Mutations in a minibinder against a Chloroflexota SRPBCC family protein

Target, an SRPBCC family protein from Chloroflexota: MIVQEQFVSIKAPPATVERYLTDPQLMMEWRSPLVVLDPIEGELMTLGSKHKLRLKSLALAGSTYTVTERDSNHILLTIDGLWRGQELWRWFADGDRTIVQNRVEYEVPDPSLRVFVVGLGQIFASLDMRIQLDRLRMLIEGKGQPAAQAR

Starting binder, a 92-residue minibinder with three helices: NGETTAELMRQVQRWEREGLAALDEIFAAAKASKATAKELTAEKKDLVRKYKKIVRKAKKAFKTGDYDEVYEDMGDVIKRLVRLLKKLKALQ

A model of the two together, with the target as the first chain:
Amino acid sequence: MIVQEQFVSIKAPPATVERYLTDPQLMMEWRSPLVVLDPIEGELMTLGSKHKLRLKSLALAGSTYTVTERDSNHILLTIDGLWRGQELWRWFADGDRTIVQNRVEYEVPDPSLRVFVVGLGQIFASLDMRIQLDRLRMLIEGKGQPAAQAR
Amino acid sequence: NGETTAELMRQVQRWEREGLAALDEIFAAAKASKATAKELTAEKKDLVRKYKKIVRKAKKAFKTGDYDEVYEDMGDVIKRLVRLLKKLKALQ
């Protein structure tokens, strides 16, 4: 079981942060360009929705993410496929800021692929998530700039 | 919350250490084909060099907010590792 967890502090109310975490158009501005989130069922990040996460440059099989919990402060996704486990998003107020937590717990069930898939995750996933969270923070905190205004 | 410089540096060092260890494991697992031993050694050496550069570029990019080169280089390394995996499965 691999566990990765990161936090970012964003100067914005939780409702604003939630919108950027869950609106597909806004997600395109901060989510990793290394991957594609293909909708399978429902709208992205809504309760019961499903999407596939896969590497953009490759037809390599990815994993299916199902939103199994969602409220105004968290999203829990169950992951099944090439890697399986859970991903947690939480966001909560801390004074005039919002703390965003991302936690991923996963394993690779196929022993013949485990070293490669875990290795790719260890090489890139933590760094990529840290970059995504920083991009998210900059996007939200920079919304006073004309080019960064969300619609 | 401002992340301290010391905290960022520890995270950068962790990424380098863990990424290099993961590359070691990937190439150790790839070593099954004797026909590719020389090629694997050269490829590993080049990917280690590129990954160290990615980590250094990421450290700089956290100051500027410009991650384009980091993502481009990460994409290249991912593509090369997946290509390696495909070659190894084709030899089975």

The site centred on a largely hydrophobic helical stretch of the target, from Val115 to Met138, flanked by its Gln6, Pro33, Leu34 and Leu55. Residues numbered above 92 always belong to the target, and lower numbers to the binder unless stated otherwise. Every structure and binding outcome described here was predicted by computation, not measured. Each design was made from, and compared with, the best so far, called the incumbent.

The first design, Q13K with Y51F, left the modelled interface about as good as before. Neither residue at position 13 in helix 1 engaged the target. In helix 2, Phe51 gave up the tyrosine's hydrogen bond to the Ile123 backbone but packed against Leu120, Ile123 and Phe124, suggesting that the hydroxyl was dispensable. The starting binder remained the incumbent.

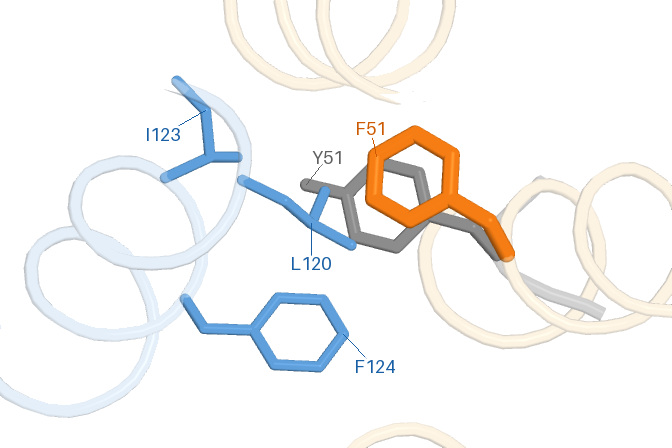
Y51F beside target Leu120, Ile123 and Phe124, with the old side chain in gray, the new in orange and target residues in blue. Only one of the repeated predictions is pictured each time, with dashes for its possible hydrogen bonds; only those that persist from model to model count as bonds in the text.

Y71L and M74F, both in helix 3, were predicted to impair binding severely and were discarded. Tyr71 had hydrogen-bonded to Asp128 and lain against target Ser32, Pro33, Leu34, Ile131 and Arg135. Leucine kept only the hydrophobic partners. Phe74 retained Phe124 and reached Leu127, but lost Asp128 and target Leu34. Either mutation could have been responsible.

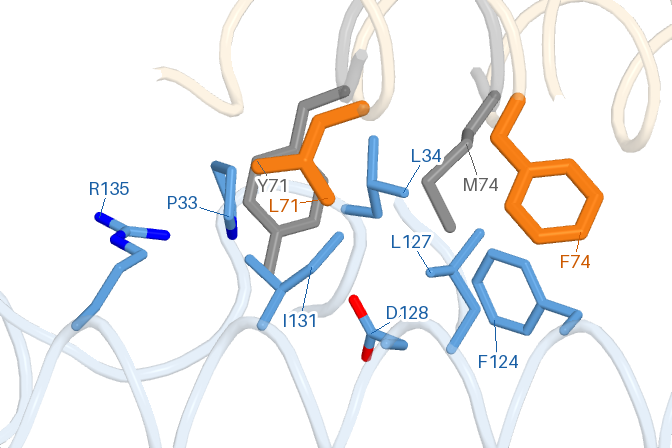
Y71L and M74F with target Pro33, Leu34, Phe124, Leu127, Asp128, Ile131 and Arg135.

With E25L and F62I, the modelled interface deteriorated sharply, and neither was kept. Glu25 in helix 1 had only grazed Val115, whereas Phe62 in helix 2 had covered Leu127, Arg130 and Ile131. Neither replacement made a lasting contact. Loss of the ring was the likelier cause, although it was not tested alone.

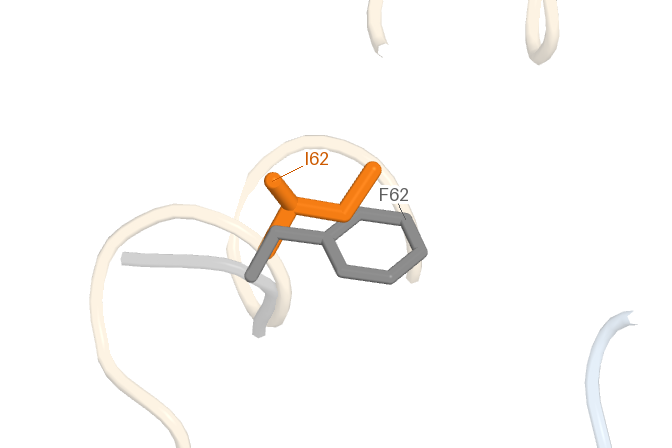
F62I, with the old binder laid onto the new pose and no target residue near enough to draw.

L8A made no appreciable difference to predicted binding and was not adopted. Leu8 in helix 1 had merely brushed Arg130, and alanine lost that touch. Nearby, Gln11 and Trp15 lost their hydrogen bonds to the target, which apparently contributed little.

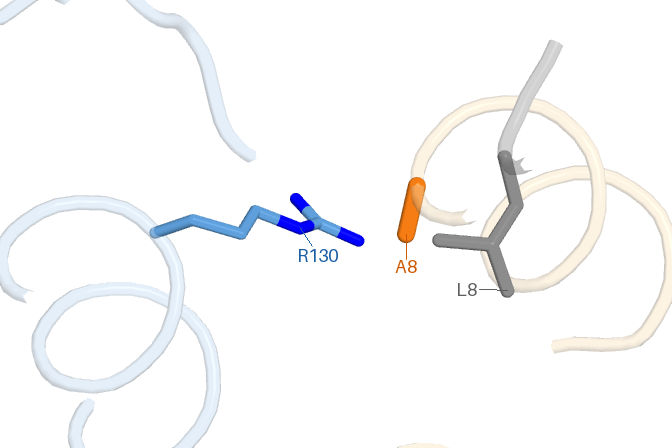
L8A near target Arg130.

Y71R alone was predicted to impair binding greatly and was rejected. Arginine formed a salt bridge with Asp128, but lost target Ser32 and Leu34 and brought its positive charge close to Arg135. Together with the leucine variant, this suggested that the pocket suited tyrosine's combination of a broad ring and an uncharged hydrogen-bond donor.

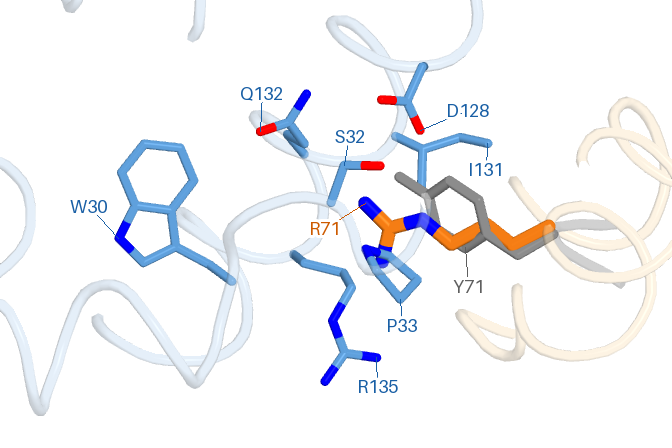
Y71R among target Trp30, Ser32, Pro33, Asp128, Ile131, Gln132 and Arg135.

Y51A improved the modelled interface and became the incumbent. Alanine abandoned the packing and hydrogen bond at Ile123 and only skimmed Leu120 and Phe124. The binder shifted, however, and helix 1 set Thr4 against Arg130, Leu8 against Leu127 and Val12 against Ile123. Since phenylalanine had brought no benefit, a bulky ring at position 51 had probably obstructed this arrangement.

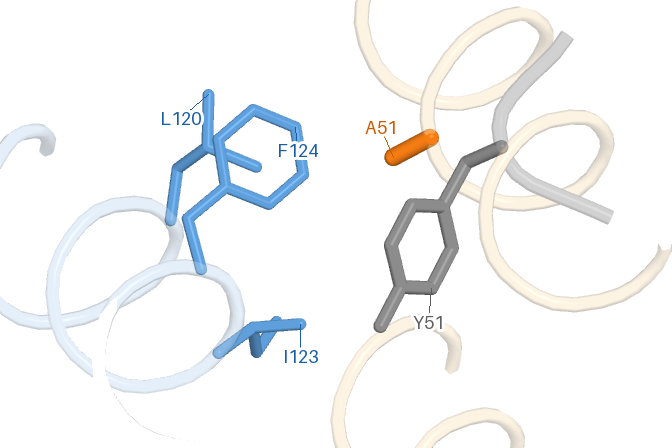
Y51A facing target Leu120, Ile123 and Phe124.

T4F and W15F, both in helix 1, were predicted to improve binding and were carried forward. Phe4 added Leu127 to the threonine's contact with Arg130. Phe15 stayed over Gly119 and Leu120 but exchanged Ile123 for Phe116, which Ala22 now also met. Both rings plausibly suited this greasy surface, where glycine leaves room for a flat side chain, but their contributions could not be separated.

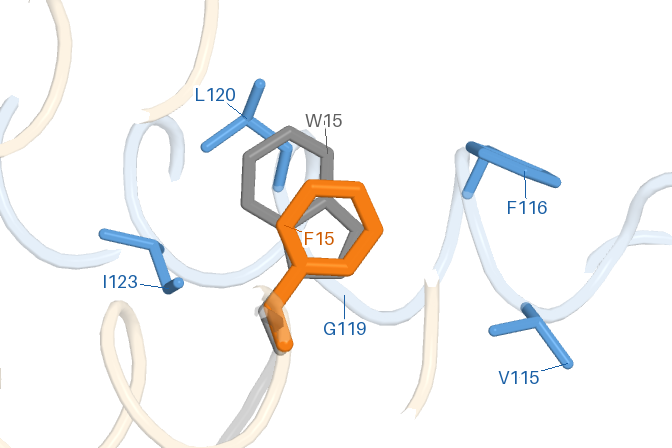
W15F with target Val115, Phe116, Gly119, Leu120 and Ile123.

After V70W and M74R in helix 3, the modelled interface deteriorated markedly, so the incumbent stood. Trp70 packed on Leu127, Asp128 and Ile131, where valine had made only glancing contact. Arg74 formed a salt bridge with Asp128 but gave up methionine's contacts with Phe124 and Leu127, and Tyr71 lost its packing on Asp128. Crowding by tryptophan or a charge in a hydrophobic seat could each explain the result.

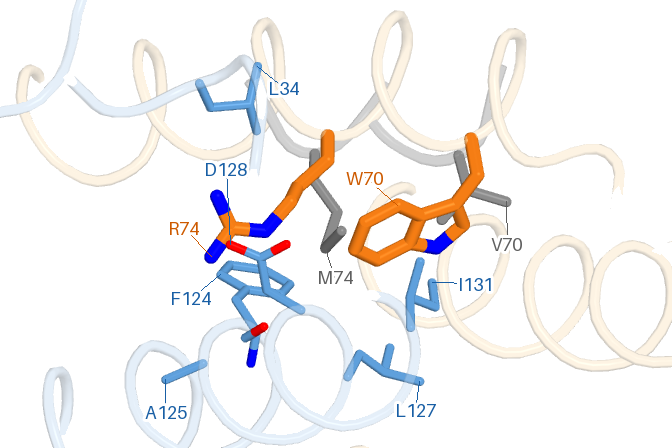
V70W and M74R with target Leu34, Phe124, Ala125, Leu127, Asp128 and Ile131.

I54V with I78N left predicted binding essentially unchanged, and the pair was dropped. Val54 in helix 2 preserved isoleucine's contact with Phe124. In helix 3, Ile78 had rested on Phe124 and target Leu55, which the polar asparagine scarcely reached. That packing therefore seemed inessential.

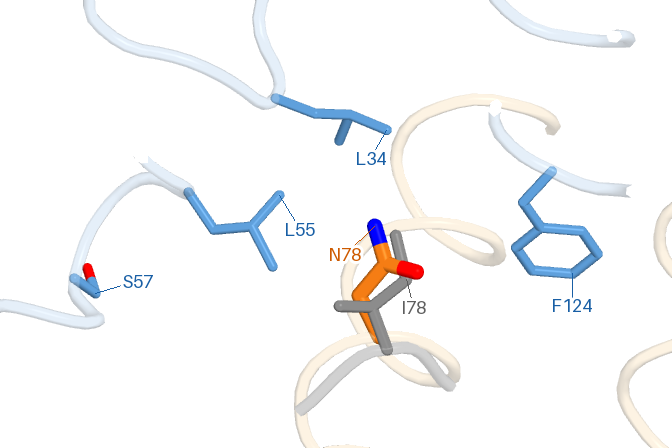
I78N near target Leu34, Leu55, Ser57 and Phe124.

L81F neither improved nor impaired the modelled interface and was set aside. The larger side chain in helix 3 kept leucine's contact with Leu120 and extended to Phe116, but this added hydrophobic contact brought no evident gain.

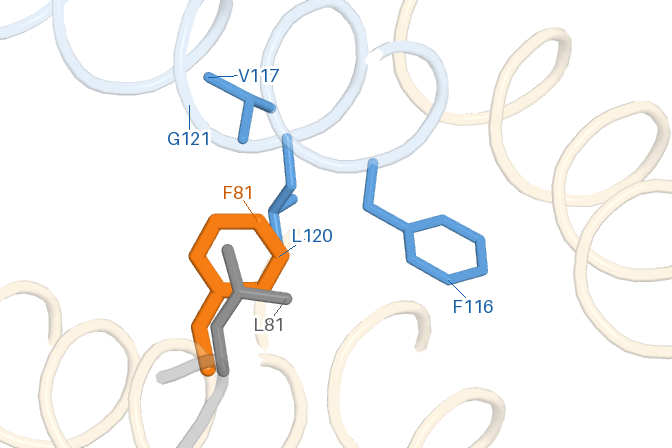
L81F beside target Phe116, Val117, Leu120 and Gly121.

The pair Y67L and Q92L was predicted to impair binding and was not retained. Tyr67 in helix 3 had packed on Ile131, Asp134 and Arg135 and hydrogen-bonded to Asp134, whereas leucine reached only Ile131. The C-terminal residue 92 was peripheral before and after, so the tyrosine was probably the greater loss.

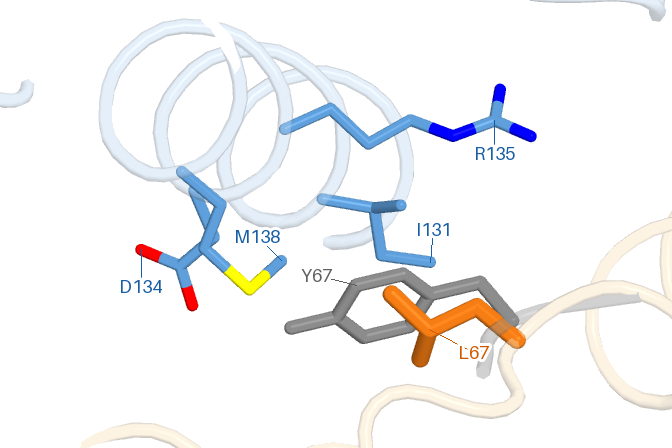
Y67L with target Ile131, Asp134, Arg135 and Met138.

When K44F was combined with L81F, the modelled interface improved, and this design became the incumbent. Lys44 in helix 2 had hardly touched Phe116. Now Phe44, Phe81 and Ile26 all packed against it, and Phe15 reached Ile123. Because L81F alone had been neutral, the gain depended on K44F, perhaps in cooperation with Phe81. Enclosing the target's ring in nonpolar side chains was a likely explanation.

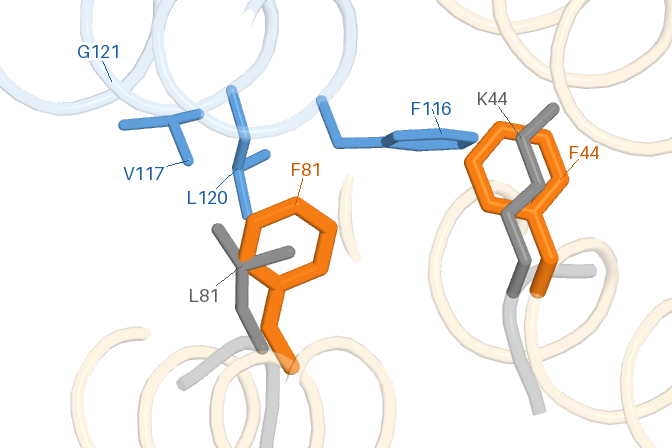
K44F and L81F with target Phe116, Val117, Leu120 and Gly121.

L8E and F15Y caused the modelled interface to deteriorate and were discarded. Glu8 traded leucine's packing on Ile123 and Leu127 for a hydrogen bond to Ser126. Tyr15 hydrogen-bonded to the Phe116 backbone but lost Ile123. The polar bonds apparently did not repay the lost hydrophobic contact, though neither mutation was isolated. The earlier tolerance of L8A had been seen before the shift seated Leu8 on the target.

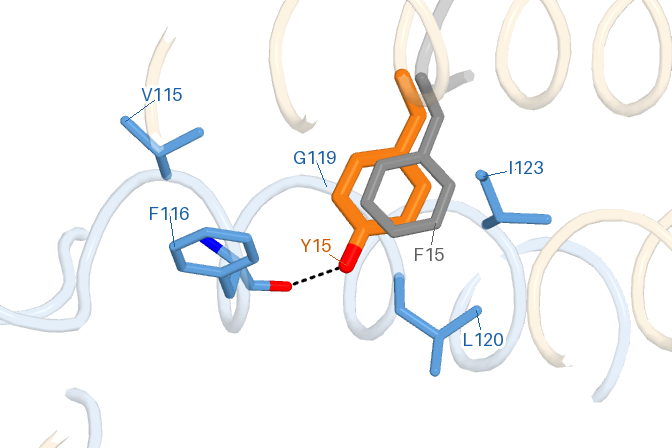
F15Y with target Val115, Phe116, Gly119, Leu120 and Ile123.

Predicted binding held steady with F81W, and phenylalanine was kept. Tryptophan met the same Phe116 and Leu120, so the position seemed to accommodate a larger ring without profiting from it.

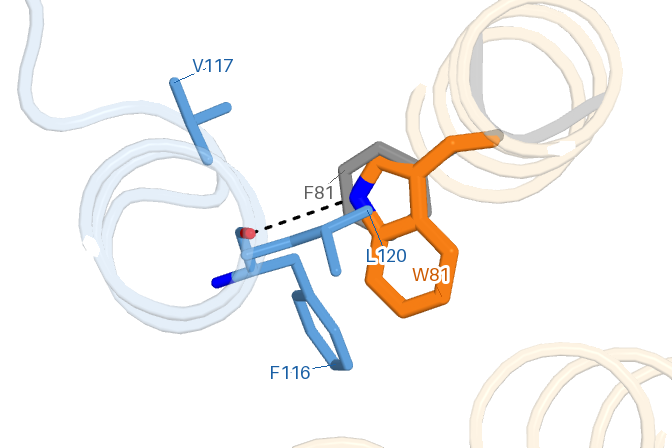
F81W beside target Phe116, Val117 and Leu120.

L23Q and A58F together had no clear effect on the modelled interface and were not adopted. Gln23 in helix 1 still lay against Phe116. Phe58 in helix 2 extended alanine's contact with Leu127 to Arg130 and Ile131, but Phe62 lost Leu127 and gained Asp134. The two rings may simply have shared out one patch.

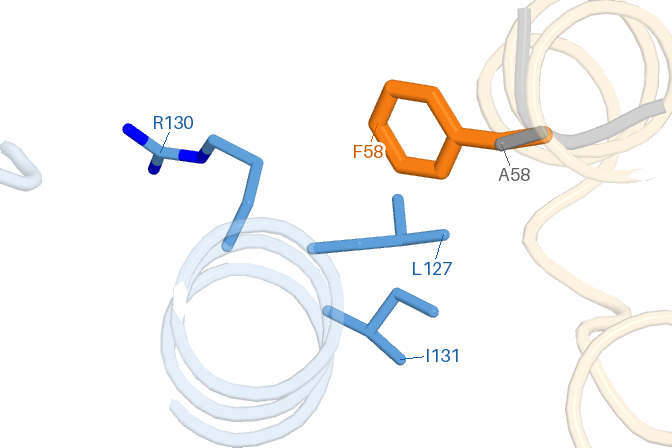
A58F with target Leu127, Arg130 and Ile131.

Q92M was predicted to leave binding much as it was, and the incumbent stayed. Methionine packed on Leu113, where glutamine had only brushed Ser112 and Leu113. A contact at the chain's end, which is often mobile, apparently counted for little.

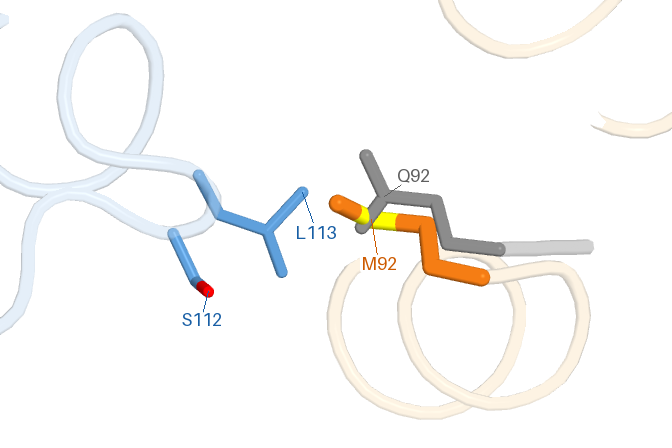
Q92M near target Ser112 and Leu113.

The best design overall carried T4F, W15F, K44F, Y51A and L81F. It was predicted to bind far better than the starting binder, with a confidently modelled interface.

Best design: NGEFTAELMRQVQRFEREGLAALDEIFAAAKASKATAKELTAEFKDLVRKAKKIVRKAKKAFKTGDYDEVYEDMGDVIKRFVRLLKKLKALQ

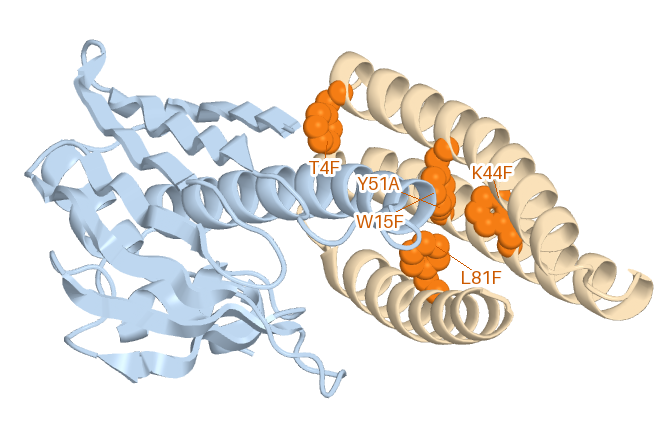
The final complex, with the target in pale blue, the binder in pale orange and side chains that differ from the start as orange spheres.

For this target, the predictions favored broad hydrophobic coverage of the helical stretch. Phe116 was best enclosed by binder Phe15, Phe44 and a large nonpolar residue at position 81. Along Ile123 and Leu127, the preferred designs had Phe4, Leu8 and Val12, apparently brought into place by a small residue at position 51. They also kept Met74 against Phe124 and Phe62 over Leu127, Arg130 and Ile131. At the charged end of the site, tyrosines at positions 67 and 71 combined packing with hydrogen bonds to Asp134 and Asp128, respectively.

The predictions argued against arginine at position 71, despite its salt bridge. Less certainly, because the mutations came in pairs, they disfavored aliphatic replacements at positions 62, 67 and 71, tryptophan at 70, replacement of Met74, and polar groups at 8 and 15. Added contacts at positions 58 and 92 offered no predicted advantage.